User: The target is a putative transcription regulator from Bifidobacterium subtile.

Target sequence: MHAARMSVRHGEYCPLDCTLGILSGKWKSIIVCRLMHEPLHFGEIHRSIPSCPKRTLAMQLAELEEDGIVARQVEHEGAVIRTRHSLTESGASLATIVRQMDEWGMEYLSRLSTLPDKTVQAA

Starting antibody Fv: VH: QVQLKESGPGLVAPSQSLSITCTVSGFDLSESLINWIRQPPGKGLEWLGMIFSGKIKNYNSALKSRLSITKDNSKSQVFLKMNSLQTDDTARYYCARGYTLFIPPEDSYYWGQGTLVTVSA VL: DIQMTQTTSSLSASLGDRVTISCRASHDIDNNLNWYQQKPDGTLKLLIYYADTLKSGVPSRFSGSGSGTDYSLTISNLEQEDVATYFCQQDYLLRWTFGGGTKLEIK

Backbone model:
Amino acid sequence: MHAARMSVRHGEYCPLDCTLGILSGKWKSIIVCRLMHEPLHFGEIHRSIPSCPKRTLAMQLAELEEDGIVARQVEHEGAVIRTRHSLTESGASLATIVRQMDEWGMEYLSRLSTLPDKTVQAA
Amino acid sequence: QVQLKESGPGLVAPSQSLSITCTVSGFDLSESLINWIRQPPGKGLEWLGMIFSGKIKNYNSALKSRLSITKDNSKSQVFLKMNSLQTDDTARYYCARGYTLFIPPEDSYYWGQGTLVTVSA
Amino acid sequence: DIQMTQTTSSLSASLGDRVTISCRASHDIDNNLNWYQQKPDGTLKLLIYYADTLKSGVPSRFSGSGSGTDYSLTISNLEQEDVATYFCQQDYLLRWTFGGGTKLEIK
């Protein structure tokens, strides 16, 4: 876990900052959700999040691995090396929380009667 | 293998109600967003609405007063009901899985074959 | 609601040609744009999702491009099996909206 995610703010310290820090980054919540059902190779994850550049995806997967959310397995098939990514037990429990946050967002969006001039983010 | 299949009445008289069932297989309906779409003969596609859960639904605003969408996760079925049918409700009716964060986009957007509903006296 | 416009309702081209079908959204949809092929029997097949990502199993002669409000589908090296109607569809706010469709015919 990165120590900077646990920094004190205004003399307060809360575990919520840890959670938000783990999910920090544009893509981490999406990555966690895409791994909920089955482990995926790097290329499969990238195809599932095509707006995420490959270098950024690799970096955010590495951070999720460092935080104990994603496990990485190196697979050898002859000379070909592939990485397979899966949620750890902690990652799976976090994914349940992310699902609830996304459902809250979906319910919030379903109550809107009009589109604003700027589009509302959808899950 | 992901599949969606619509089952409907075929022929319905005007002023009656339409009921169509979408039966799904190869995926968990409880984690899925299902859309309903229709296409009148020779015309374009019109979105009718969607359901994710009892609290998460949307309807086409022009048709909202006549539409009801429900689902039964234990039966892997989604139901479309439309009241007060008229002849211009004649269309092929489709169900389709939509995108969520829970399902990769590669595996989203699967459509059923559609079922033709004819509204005629 | 977000309106989707396909200005060209029908298009006629020769085998081997390259065609481009345009689609415009009334609002920025942040690349949440799909392209579908509808065969004459009424079946719908996803070709492209997220504006430019080719669905597995779709021939590489299909490609998508665009961003913001302006999107296009390009079909290179047209084949007879490409005779179909093509729809763009936005999926950005839990509501789907379709373009009017473009019917492609081979001369």

Expert: All structures and binding effects discussed here are computed, not measured.

User: Numbering each chain sequentially, how does heavy P104L stack up against the start?

Expert: Pro104, in CDR-H3, rests against target Arg34 and Ser48. The mutant is predicted to come out ahead and becomes the working design. Leucine keeps Arg34 and trades Ser48 for target Leu40, probably a better hydrophobic partner. Light Ser56 also gains a hydrogen bond to target Arg47.

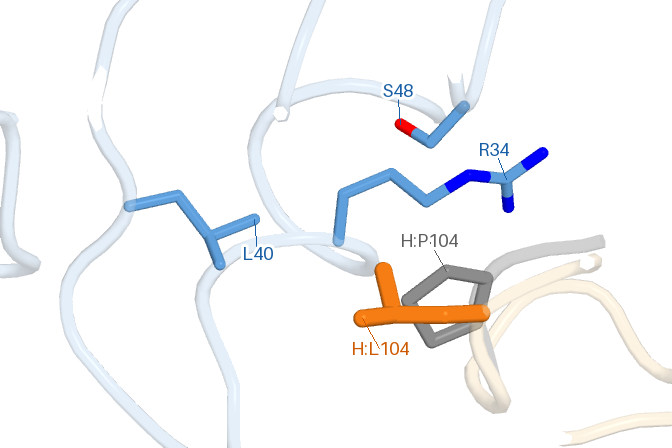
Heavy P104L, old side chain gray and new orange, with target Arg34, Leu40 and Ser48 in blue. Throughout, dashed lines are the polar contacts of just the one model drawn; the text follows the consensus of the predictions, so the two can differ.

User: Is heavy I56L neutral for binding?

Expert: Ile56, in CDR-H2, touches target Met106 and Glu107. The mutation is predicted to be detrimental and is dropped. Both Leu56 and heavy Lys55 lose Glu107, suggesting that leucine's different branching fits this helix less well.

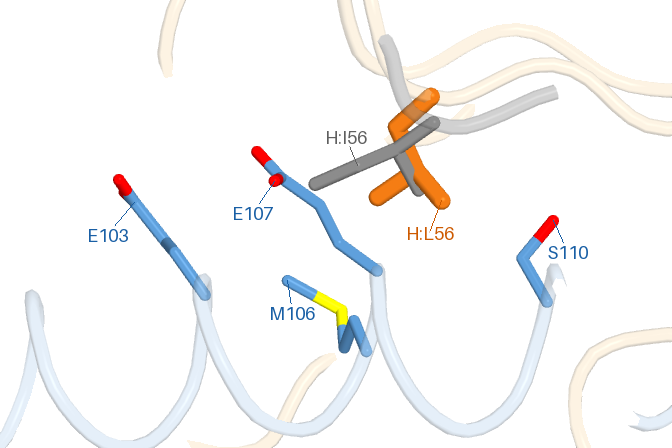
Heavy I56L beside target Met106 and Glu107.

User: Tell me whether heavy Y99P and F102L with light L54F and L93F affect binding.

Expert: Heavy Tyr99 and the light Leu54 backbone hydrogen-bond to target Arg34 and Arg47, respectively. Heavy Phe102 touches target Arg99 and Met106, and light Leu93 meets target Leu109. Predicted binding weakens, so none is kept. Losing both bonds and the Met106 contact may outweigh Phe93 reaching target Pro116.

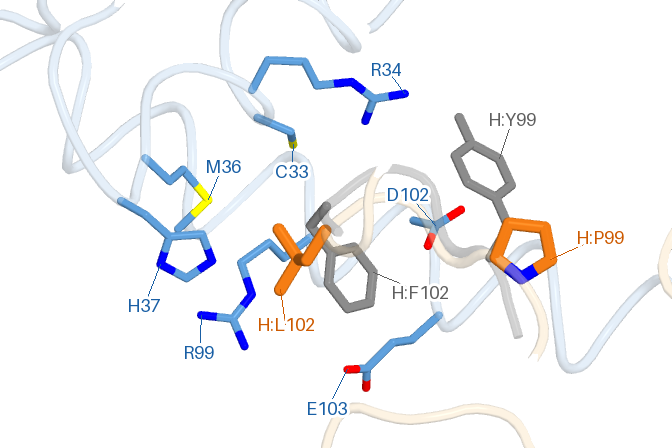
Heavy F102L and Y99P near target Arg34 and Arg99.

User: Are heavy E31R, I56V and F102M with light Y49I bad news?

Expert: Heavy Glu31 pairs with target Arg99 and His37, light Tyr49 bonds to target Arg47's backbone, and heavy Ile56 and Phe102 share target Met106. The prediction is bad news, and the working design stands. Arg31 replaces a salt bridge with likely repulsion, and several polar links to Arg47 vanish.

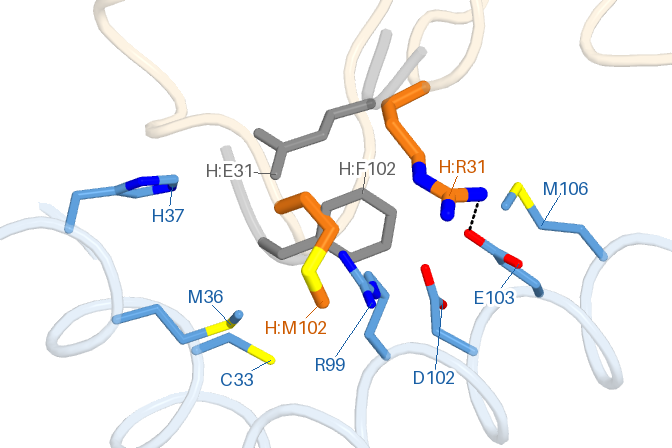
Heavy F102M and E31R near target His37 and Arg99.

User: How does heavy P105L compare with the working design?

Expert: Pro105 lies against target Arg34 and Ser48. The mutant is predicted to fall far behind, so proline stays. Leucine contacts target Pro50 instead, and light Ser56 loses its bond. Proline's rigid ring may hold CDR-H3 in shape.

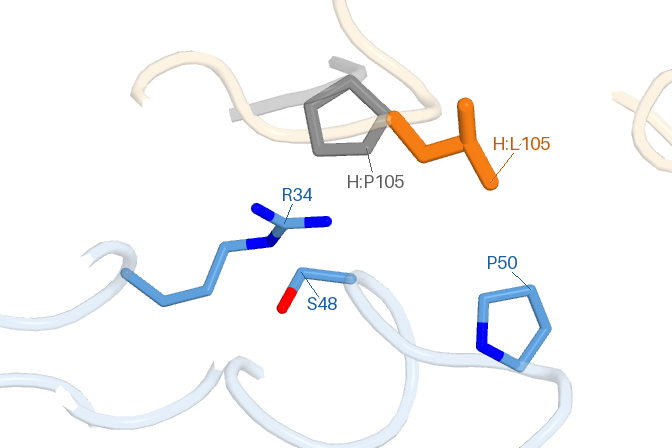
Heavy P105L with target Arg34, Ser48 and Pro50.

User: Is light S56T a neutral change?

Expert: Ser56, in CDR-L2, hydrogen-bonds to target Arg47. The change is computed to be neutral, and serine stays. Threonine makes the same bond, presumably because it also carries a hydroxyl.

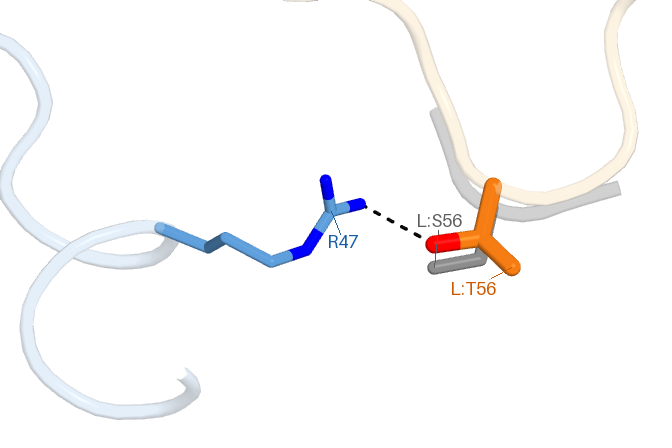
Light S56T beside target Arg47.

User: Do heavy E31R, Y99F, L101W and F102L affect binding?

Expert: Leu101 nestles against target Ile30, Cys33 and Asp102, Tyr99 bonds to target Arg34, and Glu31 and Phe102 meet target Arg99. Modelled binding weakens sharply, and all are discarded. The Arg99 salt bridge and tyrosine's bond disappear, while tryptophan, perhaps too bulky, loses Cys33 and Asp102. The blame can't be apportioned.

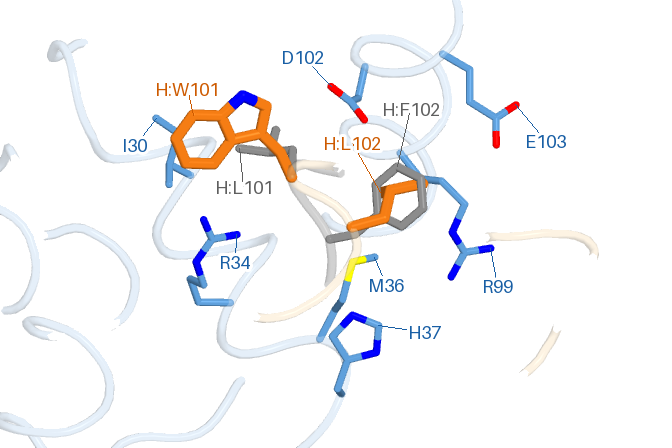
Heavy F102L and L101W near target Ile30, Arg34 and Arg99.

User: Does heavy N58R hurt?

Expert: Asn58 only grazes target Ser110 and Ser113. The mutation is predicted neither to hurt nor to help, and isn't kept. Arginine lies against Ser110 and bonds to target Leu112's backbone, gains possibly offset by immobilizing a flexible side chain.

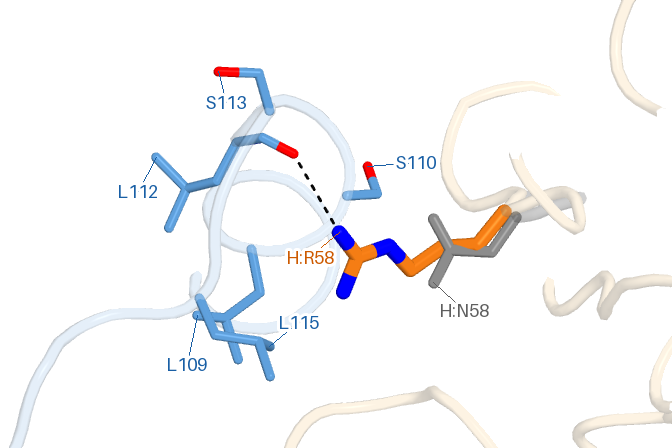
Heavy N58R with target Ser110, Leu112 and Ser113.

User: How do heavy F52Y, I56L and L101H with light Y92N stack up?

Expert: Phe52 touches target Glu103 and Met106, Ile56 target Met106 and Glu107, and Leu101 the patch around target Asp102. Light Tyr92 has no stable contact. This design is predicted to pull ahead, and all four carry forward. Tyr52 hydrogen-bonds to Glu103 and His101 to Asp102, plausibly satisfying those acids, though neither mutation is tested alone. Leu56, unfavorable by itself, may be a passenger.

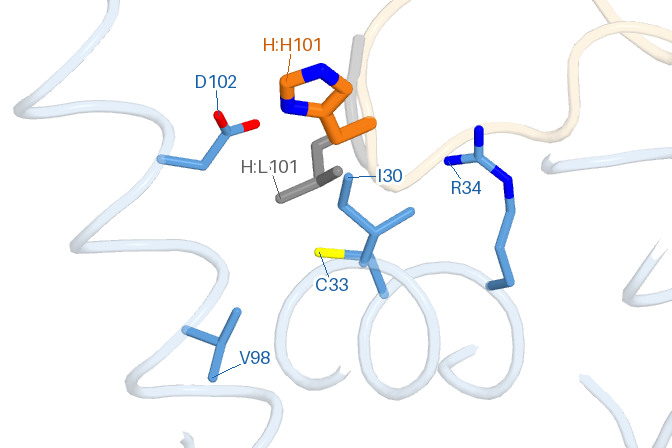
Heavy L101H with target Cys33, Arg34 and Asp102.

User: Are heavy L56V, Y99R, F102M and L104N neutral together?

Expert: The old residues touch, in order, target Met106; Arg34; Cys33, Met36 and Arg99; and Arg34 and Leu40. The set is predicted to be detrimental and is dropped. Valine and methionine add contacts, but heavy position 99 disengages and Asn104 loses Leu40, probably loosening the grip around Arg34.

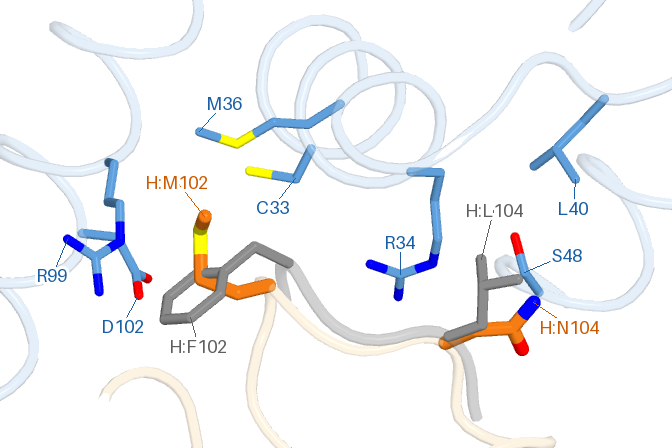
Heavy F102M and L104N near target Arg34, Met36 and Leu40.

User: Does heavy L104I affect binding?

Expert: Leu104 sits against target Arg34 and Leu40. Predicted binding weakens, so leucine stays. Isoleucine, like the original proline, touches target Ser48 instead of Leu40, supporting the idea that reaching Leu40 matters.

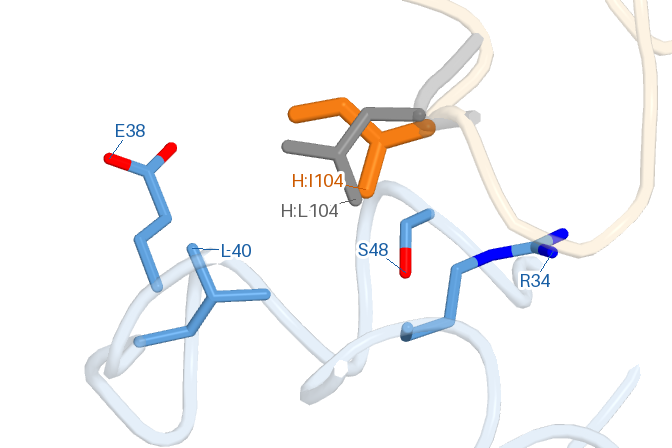
Heavy L104I with target Arg34, Leu40 and Ser48.

User: Are heavy Y52I, L56V, T100Y and H101L bad news?

Expert: Tyr52 and His101 bond to target Glu103 and Asp102, Leu56 touches target Met106, and Thr100 brushes target Arg34 and Met106. The prediction is very bad news, and none is kept. No reliable binding arrangement emerges, so contacts can't explain the drop.

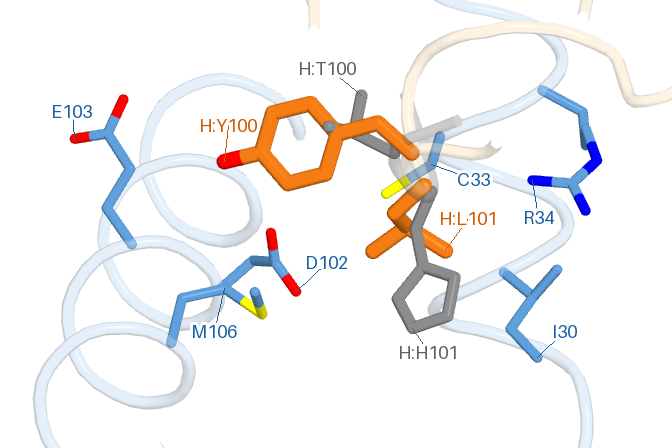
Heavy H101L and T100Y with target Arg34, Asp102 and Met106.

User: Where does heavy G54R stand against the working design?

Expert: Gly54, in CDR-H2, makes no lasting target contact. Predicted binding is roughly level, and glycine stays. Arginine finds no partner either, which probably explains it.

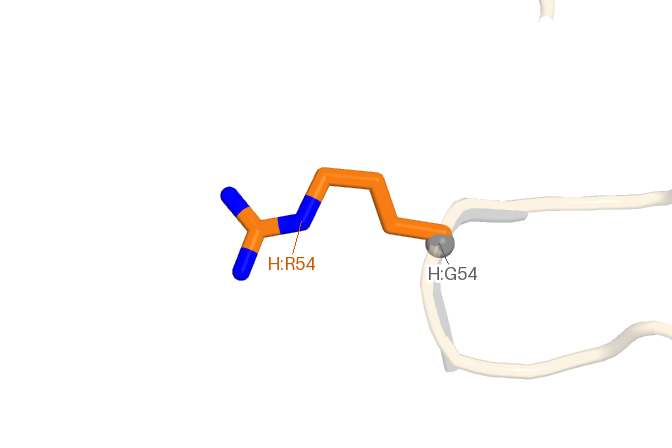
Heavy G54R, with no target residue close enough to draw.

User: Is heavy I103L with light S56R, D91Q and L93I neutral?

Expert: Of these, only light Ser56 steadily engages the target, at Arg47. The combination is predicted to be beneficial and becomes the working design. The contacts don't explain why: Arg56 puts positive charge near Arg47, the other three merely skim the target, and heavy Glu31 and His101 lose hydrogen bonds to target His37 and Asp102.

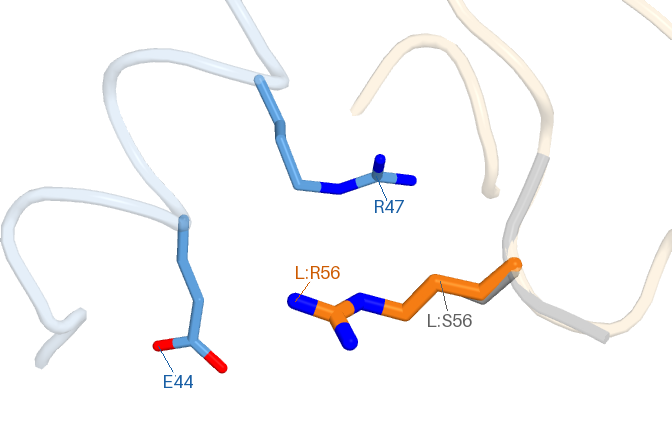
Light S56R near target Glu44 and Arg47.

User: Tell me whether light Y50I, R56T, I93M and L94S affect binding.

Expert: Tyr50 covers target Pro50 and Ser51, Arg56 neighbors target Arg47, Ile93 grazes target Met106, and Leu94 touches target Leu109 and Ser110. Computed binding weakens, so the set is dropped. Thr56 regains the Arg47 bond, but the antibody shifts, Ile50 loses Ser51 and Ser94 disengages. Lost packing may be responsible.

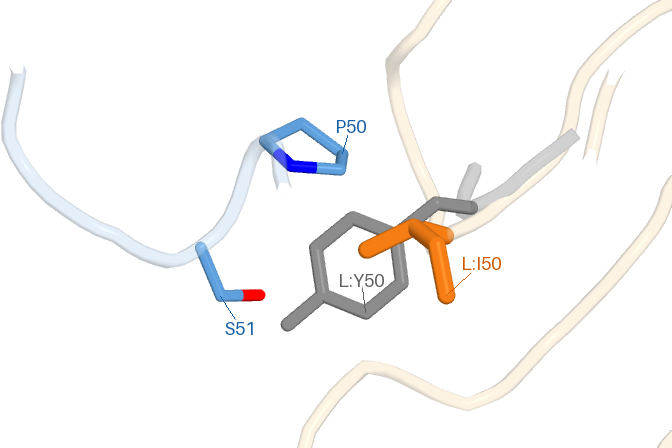
Light Y50I beside target Pro50 and Ser51.

User: Which design is best overall?

Expert: The working design, carrying heavy F52Y, I56L, L101H, I103L and P104L with light S56R, D91Q, Y92N and L93I. It is predicted to bind far better than the start, with a confidently modelled interface.

Its sequence: VH: QVQLKESGPGLVAPSQSLSITCTVSGFDLSESLINWIRQPPGKGLEWLGMIYSGKLKNYNSALKSRLSITKDNSKSQVFLKMNSLQTDDTARYYCARGYTHFLLPEDSYYWGQGTLVTVSA VL: DIQMTQTTSSLSASLGDRVTISCRASHDIDNNLNWYQQKPDGTLKLLIYYADTLKRGVPSRFSGSGSGTDYSLTISNLEQEDVATYFCQQQNILRWTFGGGTKLEIK

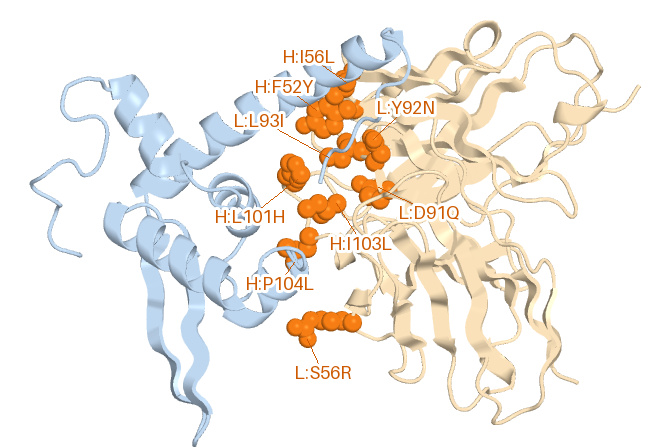
The final complex, target pale blue and antibody pale orange, with mutated side chains as orange spheres.

User: What does this target want from a binder?

Expert: The predictions favor a CDR-H3 fitted around target Arg34, most clearly through leucine at heavy 104 and proline at 105. Evidence from grouped mutations is less direct. On the heavy chain it favors hydrogen-bonding rings at 52, 99 and 101, and an acid at 31 facing target Arg99, with Phe102 supplying hydrophobic packing. On the light chain it favors tyrosines at 49 and 50 around target Arg47 and Pro50, and leucine at 94 against target Leu109.

They disfavor leucine at heavy 105, isoleucine at heavy 104, and combinations that put arginine at heavy 31 or remove heavy Tyr99.